An arginine sat at the end of a helix, between a patch of hydrophobic side chains and a loop bearing proline, methionine and valine. This was the site an antibody Fv faced on a GIY-YIG domain-containing protein from Bradyrhizobium. All structures and binding outcomes here are computational predictions, not experimental measurements.

Target sequence, possibly a single domain of the protein: MRGEPKAVKAKFGQLIRSPMVQFPNAGERLDVPRLQGVYIIYDPKGRVAHVGRTVRGKRGLHQRLSNHMQGKSSFVAKALDGKGSVLRGRYKYRFIEIKGNRLRAFLEAFAIGQLCPDHIGDGALLSE

Starting Fv, numbered sequentially along each chain: VH: QVQLLESGAELARPGASVKLSCKASGYTSSEYFIQWVRQRPGQGLEWIGAIHMQFLFTRYSQKFKGKATLTADTSSSTASMQLSSLASEDSAVYYCARQQGNDDYWGQGTSVTVSS VL: DIQMTQSPSSLSASLGGKVTITCKANQDIRKYVAWYQHKPGKGPRLLIYYSKRLQSGISSRFSGSGSGRDYSFSISNLEPEDAATYYCLQTYGDTSTFGGGTKLEIK

Modelled complex:
């Protein structure tokens, strides 16, 4: 049926309209909800560095973005030489809450295709 | 350096239309919104709408639906706002802005005067 | 559109004093509030974003707080150049909304 492609496109419009927030400086707390969702990371020049989603973590977006800052991700390993601290005070992110696993996966794949991030994770590509 | 340069002042008669432009320079990425804000004499700031420079999605405040039409030319980094069916209450200074997160880039403002 | 109710509409205060301005949204806006200073003949200037984050280059005399629907903005140690109109702006919704503004005069 036609509902899912339209829902994905609508959520993408909401995602790119969602507020953009700079990663916290050293010593500051990451202030994002513990909700499931999809997120975009931007480099200091405003280019899209990474698009990702939460999968099963109890703390959702907070855990996922914290992992990036701690160097515990493929994105940071490959794009930032494992130095998650480079994100602090320099990179920006935005996100939206998406409760359903299926819609999160489709939105992430759609956003990757639309934004063409510099880093592409192993599990995110529909074209695989 | 990011800069927003707006078109010049406009004089118009009631019922006419005007088109304001806002040229962005200083960055290569087009993944951002240009927003439009006005201030009538003696009044506060009013948010009009926004347009995404890459995907051309538009958002309008309810008050300005039918009054304002936002367009953009991605290749020239120029956003435009057309104001239609002008009335005296549309006399104002109009700003374009690139405002998201801690970005804070504003045009210089364009005066629109509607008089008979 | 999300509504923002800003108060007071005007303030008069003495040099060296402190003022506080509030904004209330008609729904939870999850700290997506910015505070702007606007002076005659100039464009608006961002002071605070994401409820409490100070913009680069802005004095720490400016501060913000709040969550949910209720947000506050304060200026301490008032200086003559603080005379301006101040606005909150919600950026949570599909559309953004300014508060009505607060005109601050320095005695």
């Amino acid at each position: 049926m036609r509902g899912e492609p339209k829902a994905v496109k609508a959520k993408f419009g909401q995602l790119i309209r969602s507020p953009m927030v700079q990663f916290p400086n050293a010593g500051e707390r990451l202030d994002v909800p513990r909700l499931q969702g999809v997120y975009i990371i931007y480099d200091p020049k405003g280019r899209v560095a990474h698009v990702g989603r939460t999968v099963r973590g109890k703390r959702g977006l907070h855990q996922r973005l914290s992992n990036h800052m701690q160097g515990k991700s493929s994105f940071v390993a490959k794009a930032l030489d494992g130095k998650g601290s480079v994100l602090r005070g320099r990179y920006k992110y935005r996100f939206i809450e998406i409760k359903g696993n299926r819609l999160r996966a489709f939105l992430e794949a759609f956003a990757i295709g639309q934004l063409c991030p510099d880093h592409i994770g192993d599990g995110a590509l529909l074209s695989e | 350096q990011v800069q927003l340069l707006e078109s010049g002042a406009e004089l118009a008669r009631p019922g006419a239309s005007v088109k304001l432009s806002c040229k962005a320079s200083g960055y290569t990425s087009s993944e951002y919104f240009i927003q439009w804000v006005r201030q009538r004499p003696g009044q506060g700031l009013e948010w009009i709408g926004a347009i995404h420079m890459q995907f051309l999605f538009t958002r309008y405040s309810q008050k300005f639906k039918g009054k304002a039409t936002l367009t953009a030319d991605t290749s020239s980094s120029t956003a435009s706002m057309q104001l239609s069916s002008l009335a005296s209450e549309d006399s104002a200074v109009y700003y374009c802005a690139r405002q998201q997160g801690n970005d804070d880039y504003w045009g210089q403002g364009t005066s629109v005067t509607v008089s008979s | 559109d999300i509504q923002m109710t800003q108060s007071p509409s005007s303030l008069s205060a003495s040099l060296g004093g402190k003022v506080t301005i509030t904004c209330k949204a008609n729904q939870d806006i999850r700290k997506y509030v910015a505070w702007y200073q606007h002076k005659p003949g100039k464009g608006p200037r961002l002071l605070i974003y994401y409820s409490k984050r100070l913009q680069s280059g802005i004095s720490s005399r400016f501060s913000g707080s709040g969550s949910g629907r209720d947000y506050s903005f304060s200026i301490s140690n008032l200086e003559p150049e603080d005379a301006a109109t101040y606005y909150c702006l919600q950026t949570y919704g599909d559309t953004s909304t300014f508060g009505g503004g607060t005109k601050l005069e320095i005695k």

That arginine, target R17, lay against heavy-chain F33 and formed hydrogen bonds with light-chain CDR3. Heavy-chain CDR2 covered the hydrophobic patch around target F12 and I16, while light-chain Y32 and Y50 rested on the loop carrying target P19 and V21. This Fv was the first template, the best design so far, against which each new one was judged.

Heavy-chain S29T+D103F ranked lower than the template. S29, in CDR1, had only grazed target G46, but D103, in CDR3, had formed a salt bridge with target K92. Phenylalanine cannot pair with a lysine's charge, which may have contributed. The model could not place this design reliably, so its new contacts were unknown, and both mutations were dropped.

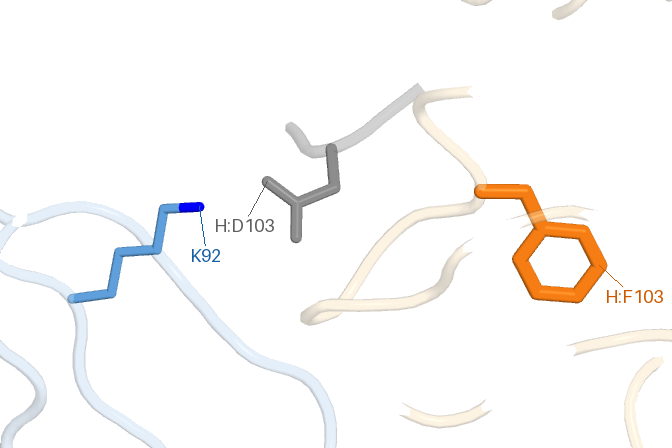
Heavy-chain D103F is laid onto the template's pose near target K92, with the old side chain gray, the new one orange and target residues blue. Dashes in these pictures mark polar contacts in a single prediction; the text counts only contacts that most of the models share.

Light-chain S96E ranked about level with the template. In CDR3, the serine's hydrogen bond to target R17 became a salt bridge, and the pose shifted. New contacts appeared, including a salt bridge from light-chain R30 to target E97, but others vanished, including the hydrogen bond from the light-chain D94 backbone to R17. Gains and losses may have cancelled, and the template stayed.

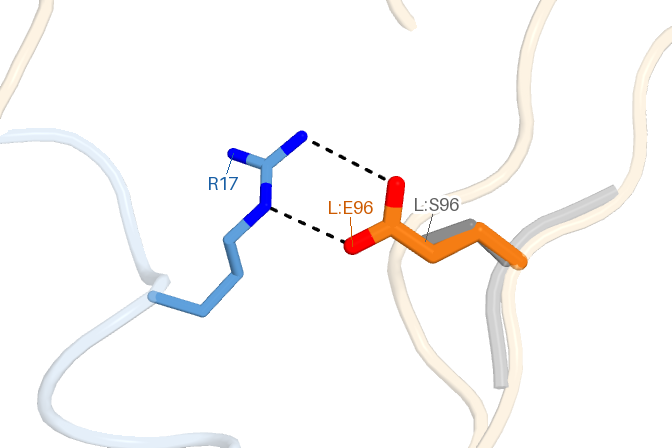
Light-chain S96E is shown beside target R17, with the old binder laid onto the new pose.

Heavy-chain F57Y + light-chain S96A was less likely to bind, by the model. F57, in CDR2, had lain against target F12, G13 and I16, and tyrosine brought a hydroxyl to that largely nonpolar surface. Alanine removed the hydroxyl that had bonded to target R17. Either could have been costly, but no dependable pose emerged to clarify matters.

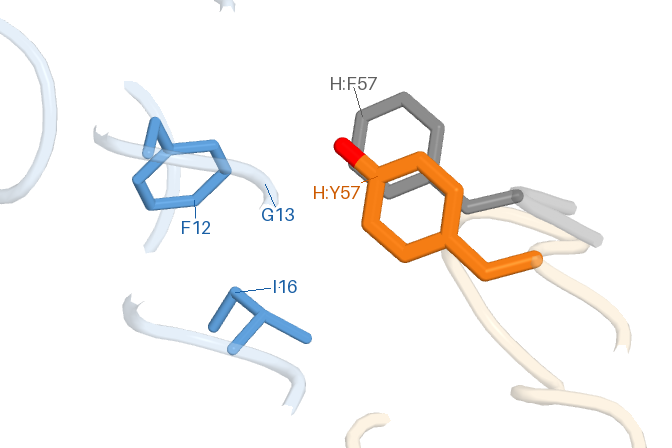
Heavy-chain F57Y is shown with target F12, G13 and I16.

Light-chain Y92Q+G93E underperformed badly in silico. These CDR3 residues had only brushed target P19 and R17, respectively, and the variant's placement was uncertain. Such slight contacts did not explain so large a drop, though the pair may have altered the loop's shape.

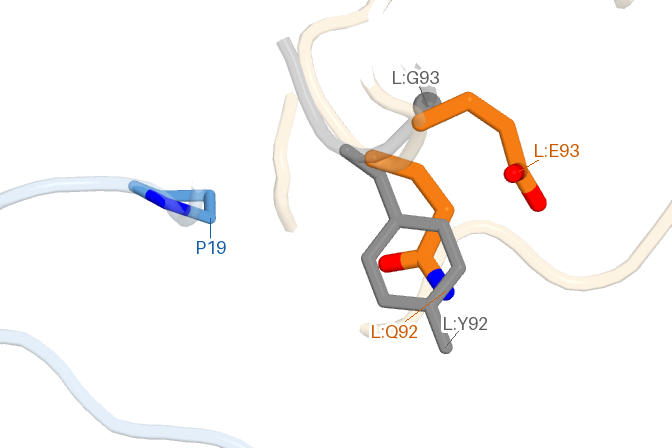
Light-chain Y92Q+G93E is laid onto the template's pose near target P19.

Heavy-chain F55H + light-chain D94T was far inferior by the score. F55, in CDR2, had nestled among target F12, I16, Q114 and L115, and histidine offered a smaller, more polar ring to this mostly hydrophobic patch. D94 had bonded to target R17 through its backbone, which threonine could in principle still do. With two mutations and no trustworthy pose, the loss could not be assigned to either.

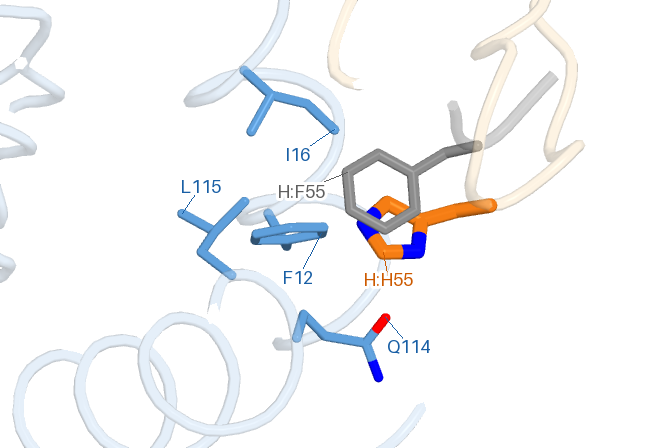
Heavy-chain F55H is shown among target F12, I16, Q114 and L115.

Heavy-chain S29N+F55Q ranked far lower, and the model settled on no clear pose. S29 had been at the margin, by target G46. The stronger suspect was position 55, where a flexible polar amide replaced the ring that had covered target F12 and I16, although this pair alone could not establish that.

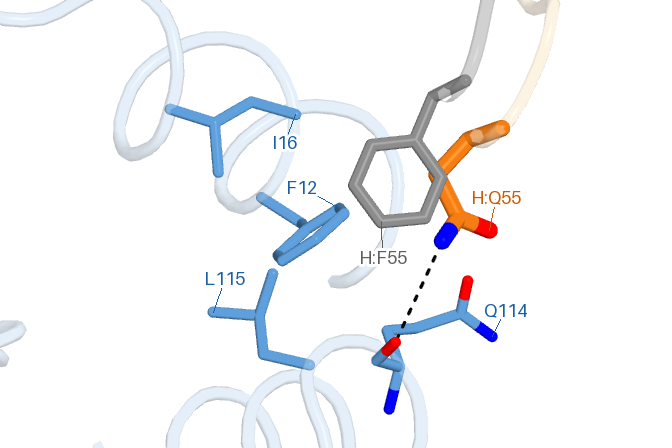
Heavy-chain F55Q is shown with target F12, I16, Q114 and L115.

Light-chain Y92W+D94Y was expected to hurt severely. Both mutations added bulk to CDR3, one at the faint contact with target P19 and the other where the backbone met target R17. Crowding was a possible cause, but the predicted arrangement was too uncertain to show it.

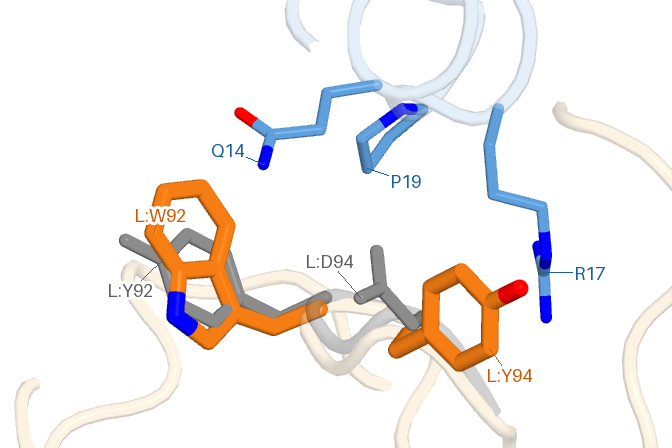
Light-chain Y92W+D94Y is laid onto the template's pose near target Q14, R17 and P19.

Heavy-chain Q100Y + light-chain D94A was much less likely to bind, by the model, which found no convincing pose. Q100, in heavy-chain CDR3, had just reached target M20 and R94, and a rigid ring may not have fitted there. Light-chain D94 had now been replaced in three poorly ranked designs, but never alone, so its importance remained unclear.

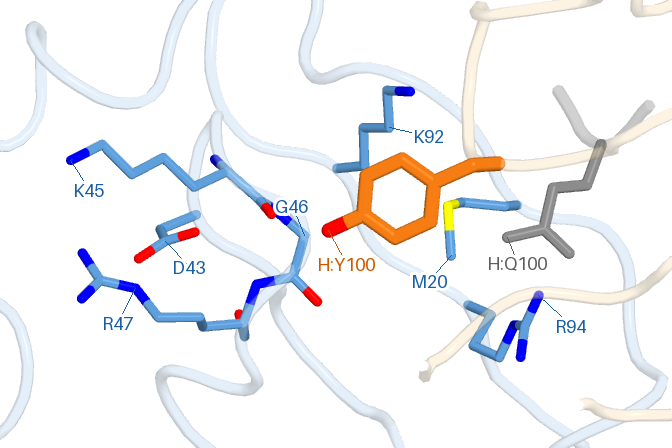
Heavy-chain Q100Y is laid onto the template's pose near target M20, K92, R94 and neighboring residues.

Heavy-chain F55K ranked far below the template. No reliable pose remained, but this single mutation isolated the position. Lysine put a charge where phenylalanine had covered target F12, I16 and L115, and burying an unpaired charge is generally costly.

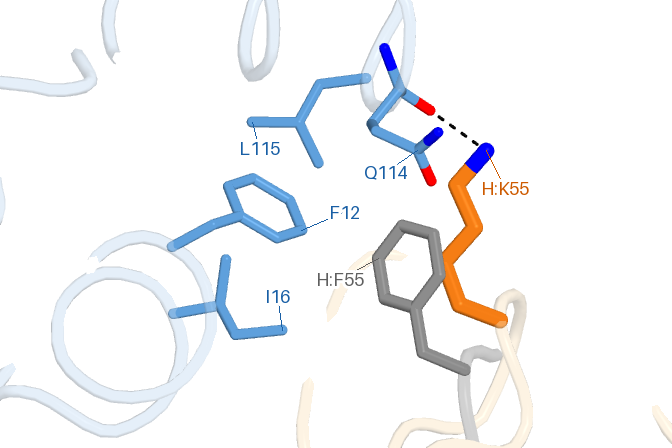
Heavy-chain F55K is shown among target F12, I16, Q114 and L115.

Heavy-chain F55Q, on its own, underperformed by a wide margin in silico and also lacked a credible pose. It was therefore enough to account for the earlier drop with heavy-chain S29N. Since a neutral amide fared poorly too, charge could not be the whole story. All three replacements pointed to a need for a large nonpolar side chain against this patch.

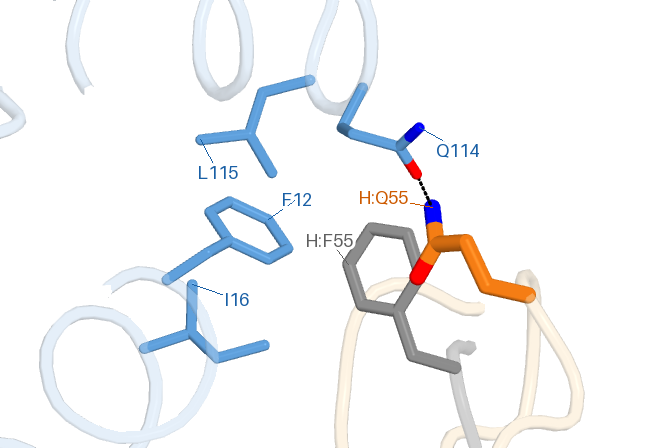
The single mutation heavy-chain F55Q is shown with target F12, I16, Q114 and L115.

Light-chain R53A+D94Y was markedly inferior by the score. R53, in CDR2, had formed a hydrogen bond with the backbone of target Q22, and alanine left little to reach the target with. However, D94Y had already appeared in a low-ranking design, and with the pose unresolved their effects could not be separated. The starting Fv remained the template.

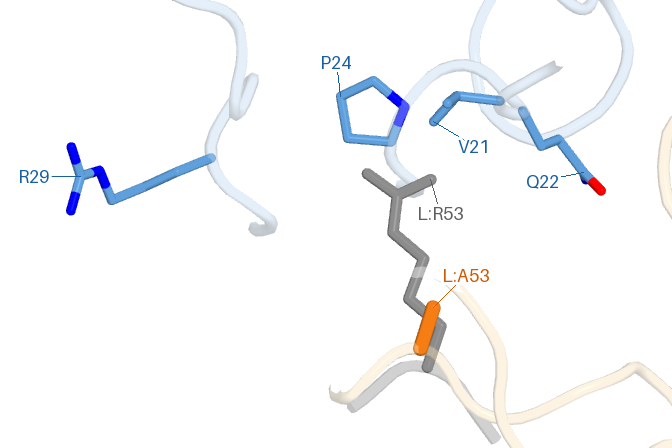
Light-chain R53A is laid onto the template's pose near target V21, Q22, P24 and R29.

Heavy-chain F33W + light-chain R53Y outperformed the template in silico. In heavy-chain CDR1, F33 had rested on target R17. Tryptophan kept that contact, spread onto target I16 and formed a hydrogen bond with its backbone, something phenylalanine's ring cannot do. Light-chain Y53 traded the bond to target Q22 for contact with V21 and a hydrogen bond to target D31.

The pose shifted as well, bringing heavy-chain N102 against target M20, with a hydrogen bond to its backbone, and pairing light-chain R30 with target E97. Each new ring combined a broad surface with a polar group, which plausibly suited these mixed surroundings. Neither was tested alone, and both entered the new template.

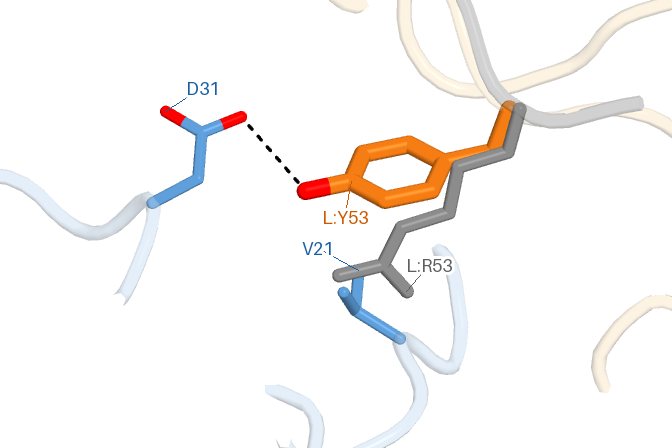
Light-chain R53Y is shown with target V21 and D31, with the old binder laid onto the new pose.

Light-chain K31R was expected to help greatly. This CDR1 position formed a salt bridge with target D31 both before and after. Arginine's flat guanidinium group can engage a carboxylate through two hydrogen bonds, and may have seated the light chain better. In keeping with that idea, the backbones of light-chain T91 and T95 gained hydrogen bonds to target R17. The mutation was carried forward.

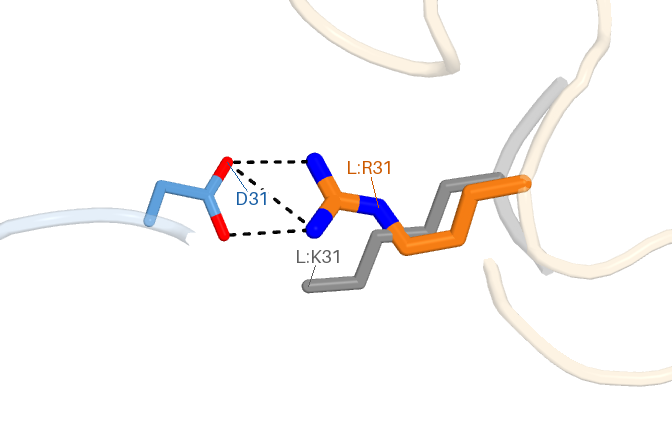
Light-chain K31R is shown beside target D31.

Heavy-chain F57L + light-chain G93R ranked higher still. Leucine stayed nonpolar and kept the contact with target F12, but gave up G13 and I16. R93 preserved the backbone hydrogen bond that G93 by then made to target R17, and lay along target Q14, despite approaching the like charge of target K11.

Elsewhere, heavy-chain R59 bonded to the backbone of target A10 and light-chain D94 settled against Q14, while light-chain Y32 lost a hydrogen bond to the backbone of target F95. Wider coverage of the helix may have outweighed the losses. The pair joined the template, with neither mutation's share known.

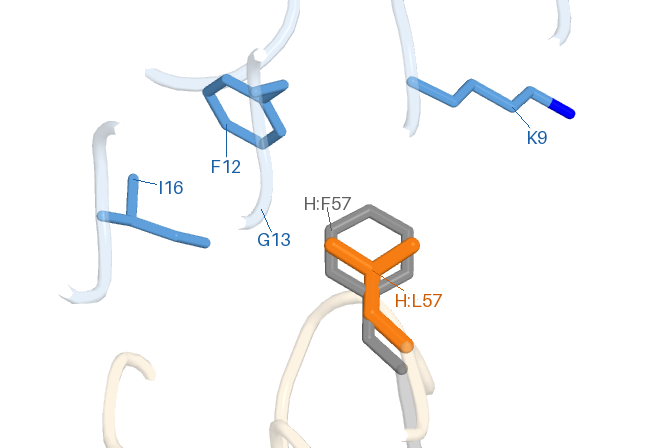
Heavy-chain F57L is shown with target K9, F12, G13 and I16.

Heavy-chain E31F + light-chain T95S made no real difference to the score. Heavy-chain E31, originally bonded to target Y42, now only skimmed Y42, V48 and L115, and phenylalanine made fuller contact with L115. Light-chain S95 kept the hydrogen bond to target R17, as expected for one made by the backbone. The added packing brought no evident net gain, and neither mutation was kept.

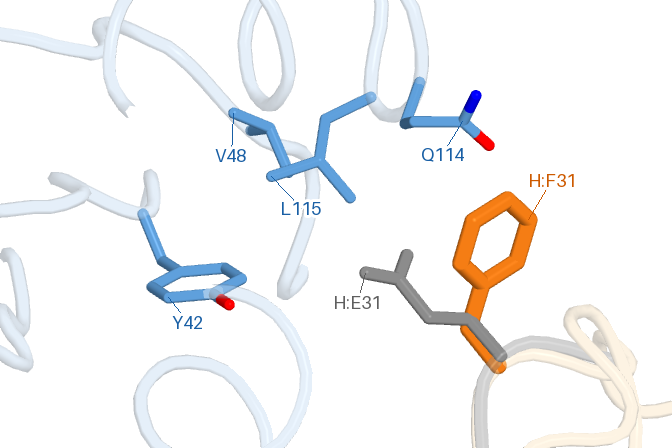
Heavy-chain E31F is shown with target Y42, V48, Q114 and L115.

The best design thus carried heavy-chain F33W+F57L and light-chain K31R+R53Y+G93R. It ranked far above the starting Fv, and its interface was predicted with confidence.

Final sequence: VH: QVQLLESGAELARPGASVKLSCKASGYTSSEYWIQWVRQRPGQGLEWIGAIHMQFLLTRYSQKFKGKATLTADTSSSTASMQLSSLASEDSAVYYCARQQGNDDYWGQGTSVTVSS VL: DIQMTQSPSSLSASLGGKVTITCKANQDIRRYVAWYQHKPGKGPRLLIYYSKYLQSGISSRFSGSGSGRDYSFSISNLEPEDAATYYCLQTYRDTSTFGGGTKLEIK

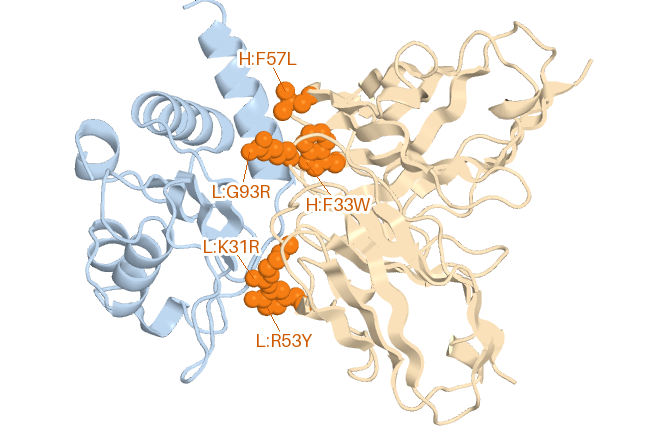
The final complex is shown with the target pale blue, the binder pale orange and the side chains that differ from the start as orange spheres.

For this target, the predictions favored phenylalanine at heavy-chain 55 against target F12, I16 and L115, and arginine at light-chain 31 opposite target D31. Single mutations supported both choices. With evidence only from pairs, they also favored tryptophan at heavy-chain 33 over target I16 and R17, leucine at heavy-chain 57, tyrosine at light-chain 53 between target V21 and D31, and arginine at light-chain 93 along target Q14.

The preferred model surrounded target R17 with hydrogen bonds from light-chain CDR3, mostly through its backbone, and covered target P19 and V21 with light-chain tyrosines. The predictions argued most clearly against polar or charged side chains at heavy-chain 55. More tentatively, they discouraged replacing light-chain Y92 or D94, and showed no net reward for a new salt bridge to R17 when it came at the expense of other contacts.